How can a small protein grip a helical surface where oily side chains lie among positively charged lysines and arginines? It has to cover the oily groups without stranding charges away from water. That is the problem posed by small ribosomal subunit protein bS20 from Planctomycetota. All structures and binding effects here are inferred by computation, not observed.

The target sequence: MPNSKSAEKRVRQNKKQNAVNNHRKRLIKEGTRQFMNAVLEGDVVKAELQLRSATAILDRVAGKRTIHPNTAARRKSLLARKLNALRSPTANVVVTKPGKSKAKASKTA

The starting design, a three-helix minibinder of 69 residues: SERETRRRIRRVIREIERLYERYGKSSDYREIFGDAIRMLRERFEAGKKPAITLGQAELVLDIVEMVLQ

Folding the sequences together gives this model.
């Protein structure tokens, strides 16, 4: 007759997976919140620490293999550059998209 | 110039709001991003000097894009 045990196993396995997913989601939410607050406060040191934590959690949850290593390295480099821009109060506000800077920006006195 | 920088900050905030409307409102991050948008707007428009820079706004946009995608 029927093997209802297989269906019950699936339900139990789904509950375990949901608990792990909820924990990971909570970690991402807390890390994102703290990073957002640090950025908005202008605390570059704190924002850098929270960014590293949030990025590590995001890499884990978004599926490690879904993100190629080159893509992850590029994103980390971009975020690090933007954090460094926060340290430079005015002249280093890079507002243009990468590679689309106007000719004046490249040779401005 | 300061005027161009303020315009660009506003555009970035608008992009964050657009992503929030499309994806963030139905996300578990609804409250976090809604609060961030509110804080960005308040600090951008509350005073004589904006309490945020373009770099800060762009960092928030990058995080929203990473989380919602």
């Amino acid at each position: 007759m029927p093997n209802s045990k297989s269906a019950e196993k699936r339900v139990r396995q789904n509950k375990k997976q949901n608990a792990v997913n909820n924990h990971r989601k909570r970690l991402i939410k807390e890390g994102t919140r703290q990073f957002m607050n640090a950025v908005l406060e202008g605390d570059v040191v704190k924002a850098e620490l929270q960014l590293r934590s949030a990025t590590a959690i995001l890499d884990r949850v978004a599926g490690k293999r879904t993100i190629h290593p080159n893509t992850a390295a590029r994103r980390k480099s971009l975020l690090a550059r933007k954090l460094n821009a926060l340290r430079s109060p005015t002249a280093n506000v890079v507002v243009t998209k990468p590679g689309k800077s106007k000719a004046k920006a490249s040779k401005t006195a | 110039s300061e005027r161009e920088t303020r315009r660009r900050i506003r555009r970035v905030i608008r992009e964050i709001e657009r992503l929030y409307e499309r994806y963030g409102k139905s996300s578990d991050y609804r409250e976090i991003f809604g609060d961030a948008i509110r804080m960005l707007r308040e600090r951008f428009e509350a005073g004589k000097k904006p309490a945020i820079t373009l770099g800060q706004a762009e960092l928030v946009l990058d995080i929203v894009e990473m989380v919602l995608q």

Each variant is made from the working design, the best so far, and compared with it.

What does Ile32Pro/Leu54Glu, in the binder's second and third helices, do?

Result: The variant is a poorer predicted binder. Ile32 lies against target Lys29 and Arg33, and Leu54 against target Val95. The variant cannot be placed reliably, so lost nonpolar contact is only a possible cause.

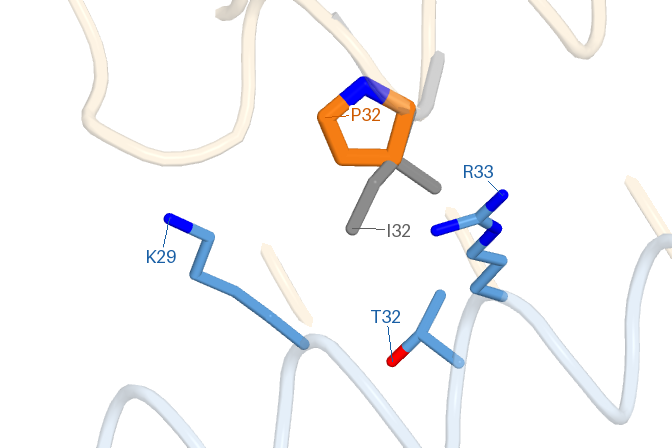
Ile32Pro overlaid on the earlier pose near target Lys29, Thr32 and Arg33, with the old side chain gray, the new orange and target residues blue. Here and below, any dashes link polar atoms that lie close in one sampled model; a bond that most other predictions lack is treated as absent in the text.

How does Leu40Phe/Gly55Ser/Val60Asn/Ile63Thr fare?

Result: It comes out behind in the prediction, with no dependable pose. Binder Val60 and Ile63 both cover target Met36, and Ile63 also meets target Phe35. Polar replacements probably suit this oily patch badly, though the other changes may contribute.

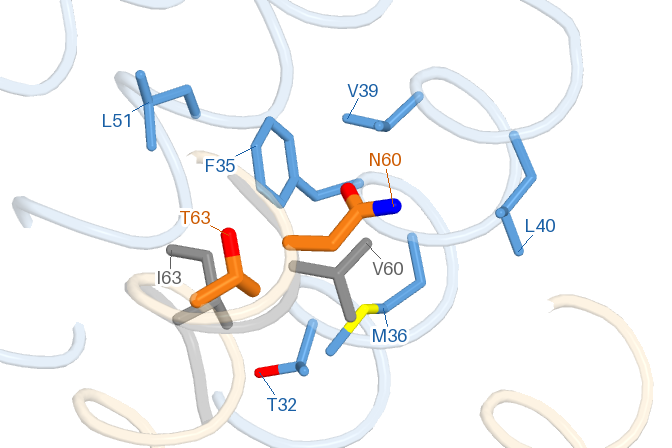
Ile63Thr and Val60Asn on the earlier pose, near target Phe35, Met36 and Leu40.

What follows from Tyr29Ile/Ala36Val/Glu58Met/Leu59Glu?

Result: The modelled interface deteriorates, and its geometry becomes uncertain. Binder Leu59 nestles among target Phe35, Val39, Lys82, Leu83 and Leu86. Burying a carboxylate there is plausibly the costliest change.

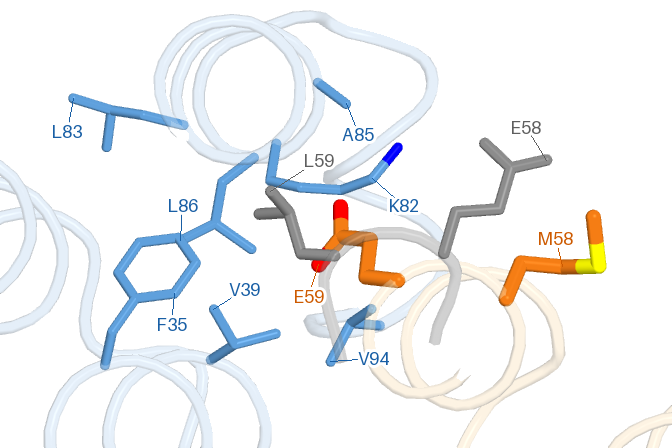
Leu59Glu and Glu58Met beside target Phe35, Val39, Lys82 and Leu86.

What about Gln56Leu/Ile63Val, both in the third helix?

Result: This is a poorer predicted binder, with no trustworthy placement. Gln56 hydrogen-bonds to the backbone of target Val39, which a leucine side chain cannot do, and valine has less reach toward target Phe35 and Met36.

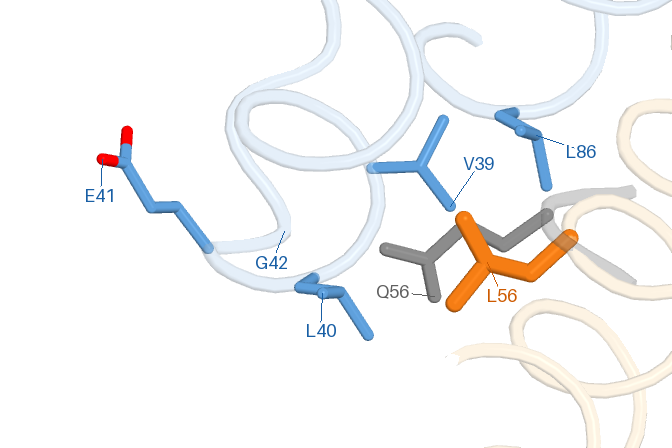
Gln56Leu beside target Val39, Leu40 and Leu86.

How does Ile32Asn/Leu54Arg compare?

Result: The prediction puts it behind and leaves its pose unresolved. The nonpolar side chains that meet target Lys29, Arg33 and Val95 turn polar. Lysine and arginine have long hydrocarbon stems, which may suit isoleucine better than asparagine.

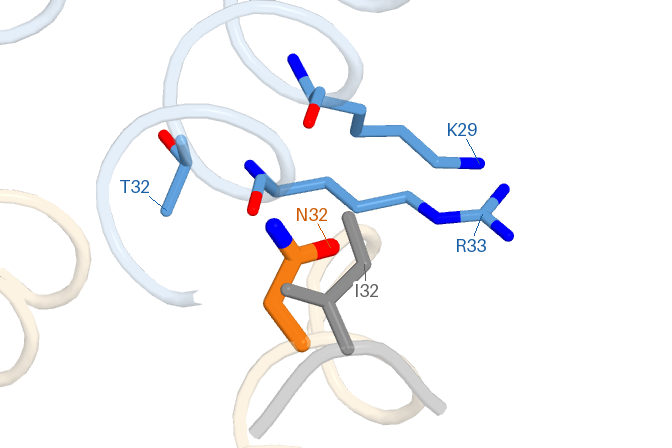
Ile32Asn on the earlier pose, near target Lys29, Thr32 and Arg33.

What happens with Tyr23Phe/Ile52Met, in a loop and the third helix?

Result: The modelled interface improves, and this becomes the working design. Ile52 only grazes target Leu40, whereas the longer, flexible methionine rests against it. Binder residue 23 makes no lasting contact in either form, though an indirect effect remains possible.

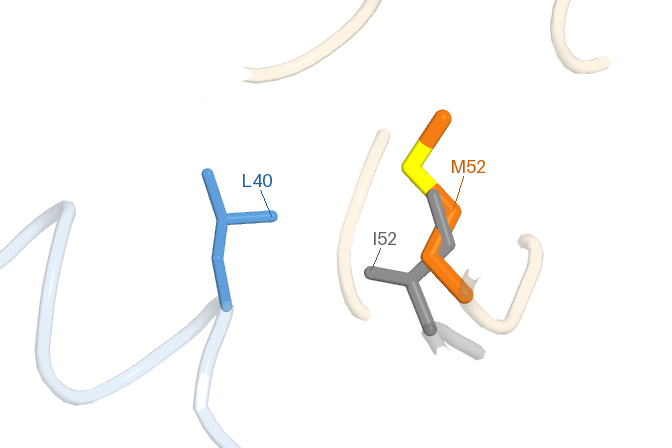
Ile52Met beside target Leu40.

Where does Leu59Tyr/Val67Leu land?

Result: It lands far behind in the prediction, without a reliable pose. Leu59 fits among target Val39, Leu79, Lys82, Leu83 and Leu86, while Val67 meets target Thr32. Both replacements are larger, so crowding is a reasonable guess.

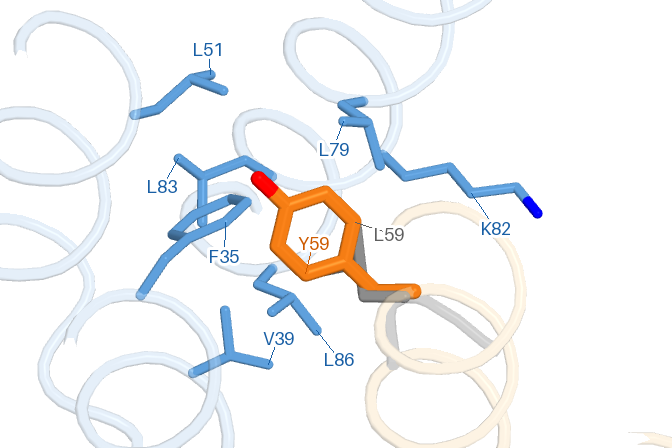
Leu59Tyr on the earlier pose, among target Val39, Leu79, Leu83 and Leu86.

What is the effect of Lys25Pro/Asp28Leu/Ile32Pro/Asp35Glu, in and just before the second helix?

Result: The variant is a far poorer predicted binder, of uncertain placement. Binder Asp28 and Asp35 form salt bridges with target Lys25 and Arg33, respectively. Leucine cannot keep the former, and two prolines may distort the backbone.

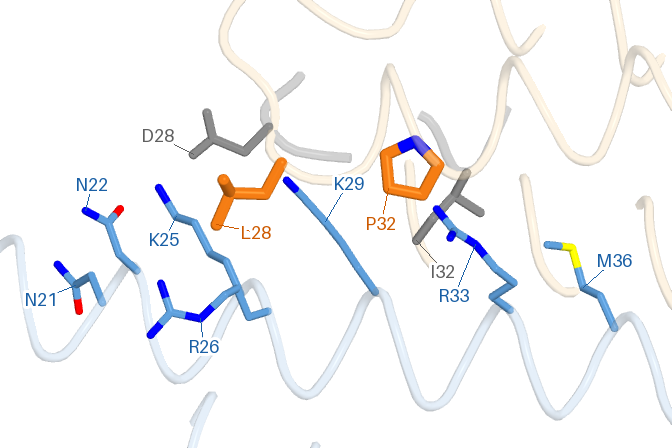
Ile32Pro and Asp28Leu on the earlier pose, near target Lys25, Lys29 and Arg33.

And Asp35Gly/Gly55Leu?

Result: The modelled interface deteriorates sharply, leaving no credible pose. Glycine gives up the salt bridge to target Arg33 and tends to loosen helices. Leucine adds bulk where Gly55 just brushes target Leu86. Either could be responsible.

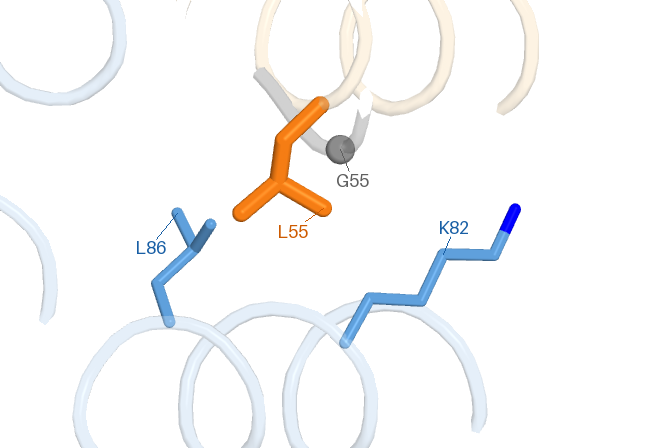
Gly55Leu on the earlier pose, near target Lys82 and Leu86.

What comes of Leu59Val/Ile63Tyr, one helical turn apart?

Result: This is a far better predicted binder, and both changes carry forward. Like the isoleucine, Tyr63 touches target Thr32 and Phe35, but it also hydrogen-bonds to that threonine and reaches target Leu51 and Ala54. The smaller Val59 stays against target Val39, Lys82 and Leu83, perhaps leaving room for the ring.

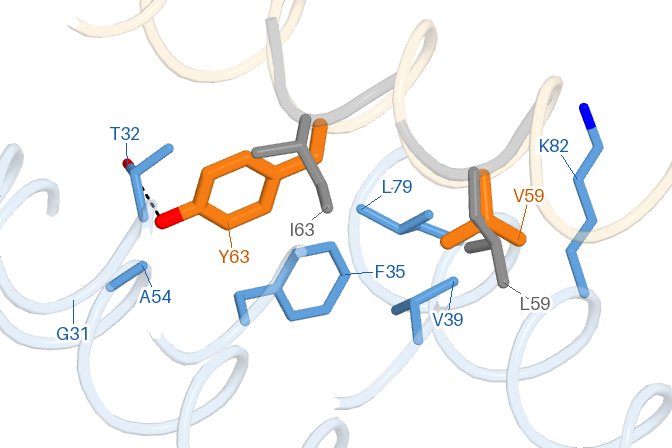
Leu59Val and Ile63Tyr, with the old binder overlaid on the new pose, near target Thr32, Phe35, Val39 and Ala54.

How does the design respond to Glu31Gln/Leu40Glu/Arg43Lys/Thr53Asn?

Result: It comes out far behind in the prediction. Gln31 loses the salt bridge to target Lys29. Glu40 hardly reaches target Leu40, and Lys43 drops arginine's hydrogen bond to that residue's backbone. Even conservative swaps can evidently remove specific contacts.

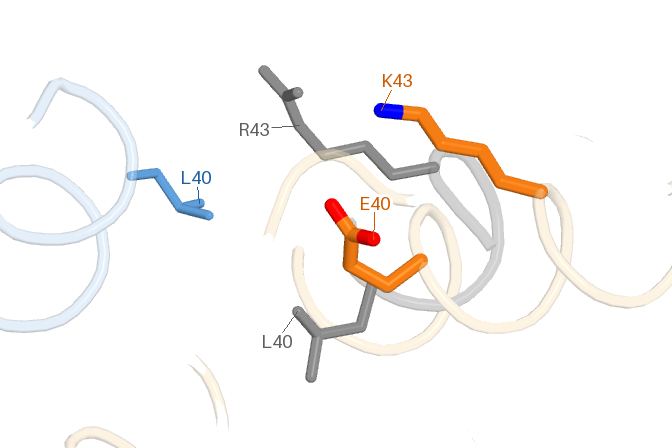
Arg43Lys and Leu40Glu in the new pose, beside target Leu40.

What does Arg7Tyr/Tyr29Trp/Glu31Ala/Thr53His bring?

Result: It yields a much poorer predicted binder. Trp29 keeps contact with target Ile28 and trades target Lys25 for Thr32, while Ala31 forfeits the salt bridge to target Lys29. The previous variant also loses that bridge, which suggests, without isolating it, that it matters in this pose.

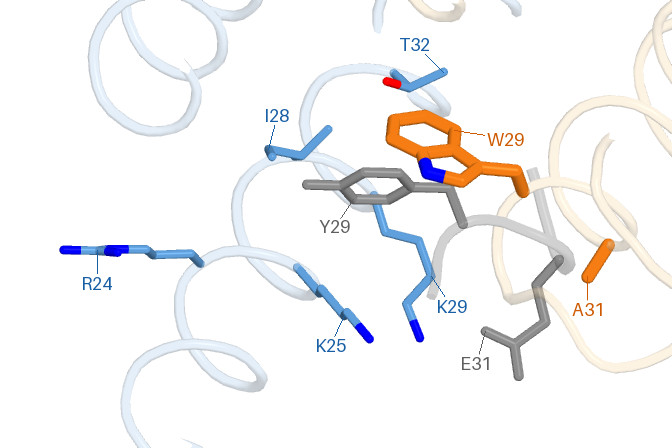
Tyr29Trp and Glu31Ala near target Lys25, Ile28, Lys29 and Thr32.

What about Lys49Asp/Leu61Lys, in a loop and the third helix?

Result: The variant comes out ahead in the prediction and becomes the working design. Neither position holds a steady contact before or after, so direct contacts do not explain the gain. Elsewhere, Met52 meets target Leu86 and Gln56 hydrogen-bonds to the backbone of target Leu40.

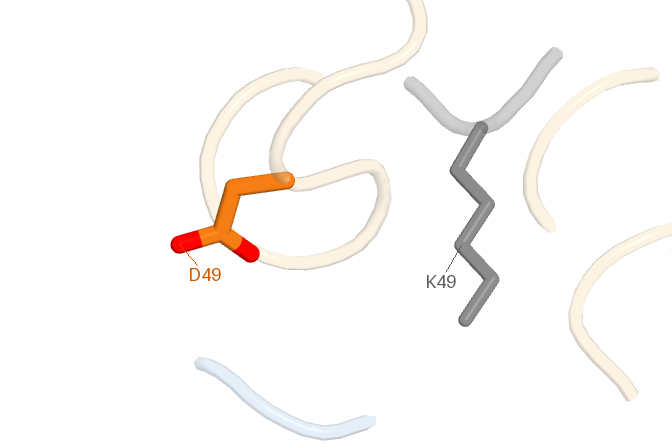
Lys49Asp in the new pose, with no target residue near enough to draw.

How does Met52Ile/Tyr63Ile turn out?

Result: The modelled interface deteriorates greatly. Ile63 lacks tyrosine's hydrogen bond to target Thr32 and its reach to target Leu51 and Ala54. Binder residue 52 moves from target Leu86 to Pro89. This supports a role for the tyrosine, although both changes may count.

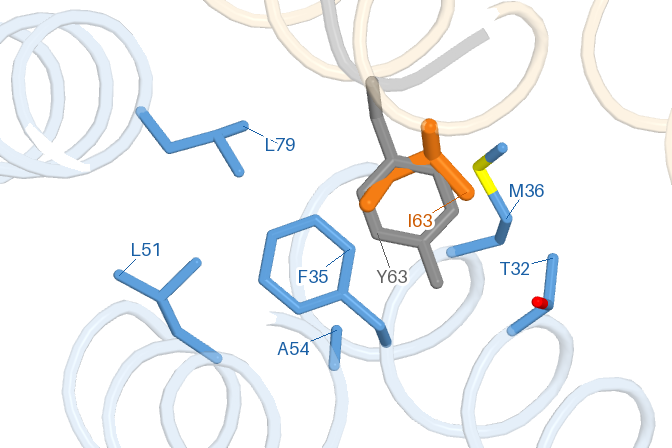
Tyr63Ile among target Thr32, Phe35, Leu51 and Ala54.

What happens with Ile32Pro/Gly55Met?

Result: The pair falls far behind in the prediction. Met55 reaches target Val39, Ala85 and Leu86, where glycine offers almost nothing. Pro32, however, keeps only target Arg33, and as the binder shifts, Tyr29 leaves target Ile28 and Phe33 leaves target Thr32.

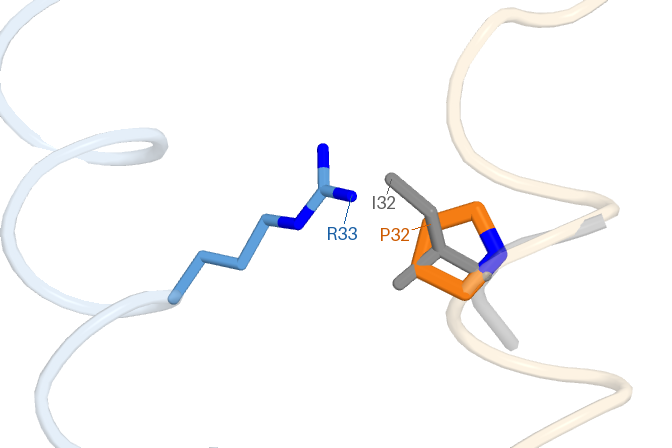
Ile32Pro in the new pose, beside target Arg33.

And with Ile32Pro/Leu40Ile?

Result: This variant is a poorer predicted binder. Ile40 preserves the contact with target Leu40, but Pro32 again lets go of target Lys29 and Thr32. The pose moves, and binder Tyr29 and Phe33 lose contacts, apparently outweighing gains along the third helix.

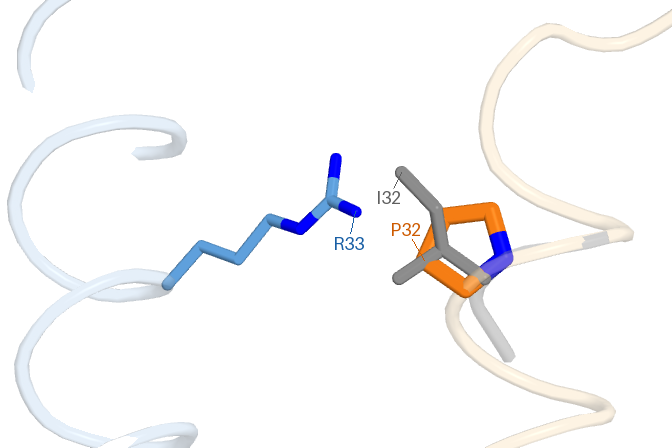
Ile32Pro and target Arg33, with the old binder overlaid on the new pose.

What does Ile32Pro/Phe33Ile/Leu40Ile/Gly55Met do?

Result: The modelled interface improves, and all four changes are kept. Pro32 touches target Arg33, Ile40 holds target Leu40, and Met55 spans target Val39, Leu86 and Asn92. Ile33 gives up phenylalanine's contacts with target Thr32 and Met36. In the shifted pose, binder Ser1 and Arg8 engage target Val94. The smaller residue 33 may let the binder settle differently, but pairing Ile40 with Met55 is also new, so the credit belongs to the combination.

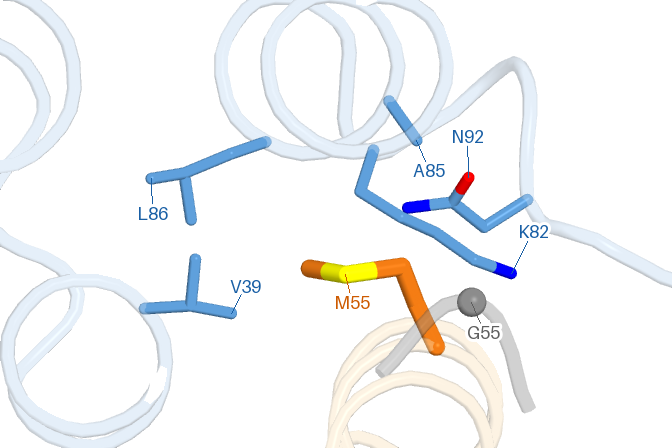
Gly55Met among target Val39, Leu86 and Asn92.

How does Ser1Leu/Met52Leu compare?

Result: The prediction is about level, and the working design stays. Leu1 exchanges serine's hydrogen bonds with target Val94 and Thr96 for nonpolar contact with target Val93. Leu52 keeps target Pro89 but loses target Leu86. A new hydrogen bond from Arg8 to target Thr96 may help balance the losses.

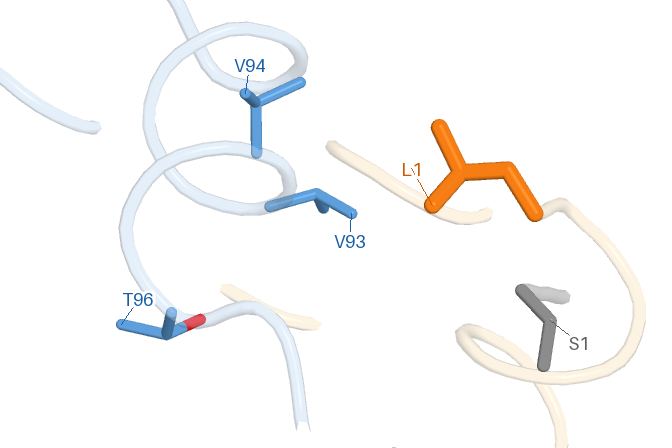
Ser1Leu beside target Val93, Val94 and Thr96.

The best design overall, a far better predicted binder than the start, carries Tyr23Phe/Ile32Pro/Phe33Ile/Leu40Ile/Lys49Asp/Ile52Met/Gly55Met/Leu59Val/Leu61Lys/Ile63Tyr.

Its sequence: SERETRRRIRRVIREIERLYERFGKSSDYREPIGDAIRMIRERFEAGKDPAMTLMQAEVVKDYVEMVLQ

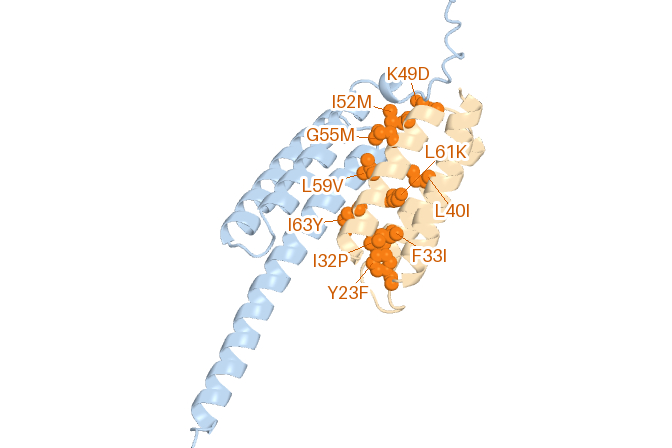
The final complex, with the target pale blue, the binder pale orange and side chains that differ from the start as orange spheres.

The predictions favor an interface carried by a largely nonpolar face of the binder's third helix. Met52 and Met55 cover the region around target Leu86, compact Val59 and Val60 sit over target Met36, Val39 and Leu40, and Tyr63 offers both a ring and a hydrogen bond, in the final pose to the backbone of target Lys29. From the second helix, an aliphatic residue 40 meets target Leu40.

Around that core, they favor matched polar groups: Gln56 and Arg43 for the target backbone at Val39 and Leu40, Glu58 for target Lys82, and Gln69 for target Arg75. The binder's first residue meets the target's tail about equally well in the serine and leucine variants.

The predictions disfavor variants with charge or aromatic bulk at binder positions 40 and 59, polarity at 60, a smaller residue at 63, or removed salt bridges, although each of these comes bundled with other changes. Pro32 and Met55 come out ahead only together with Ile33 and Ile40, so they are best treated as a set.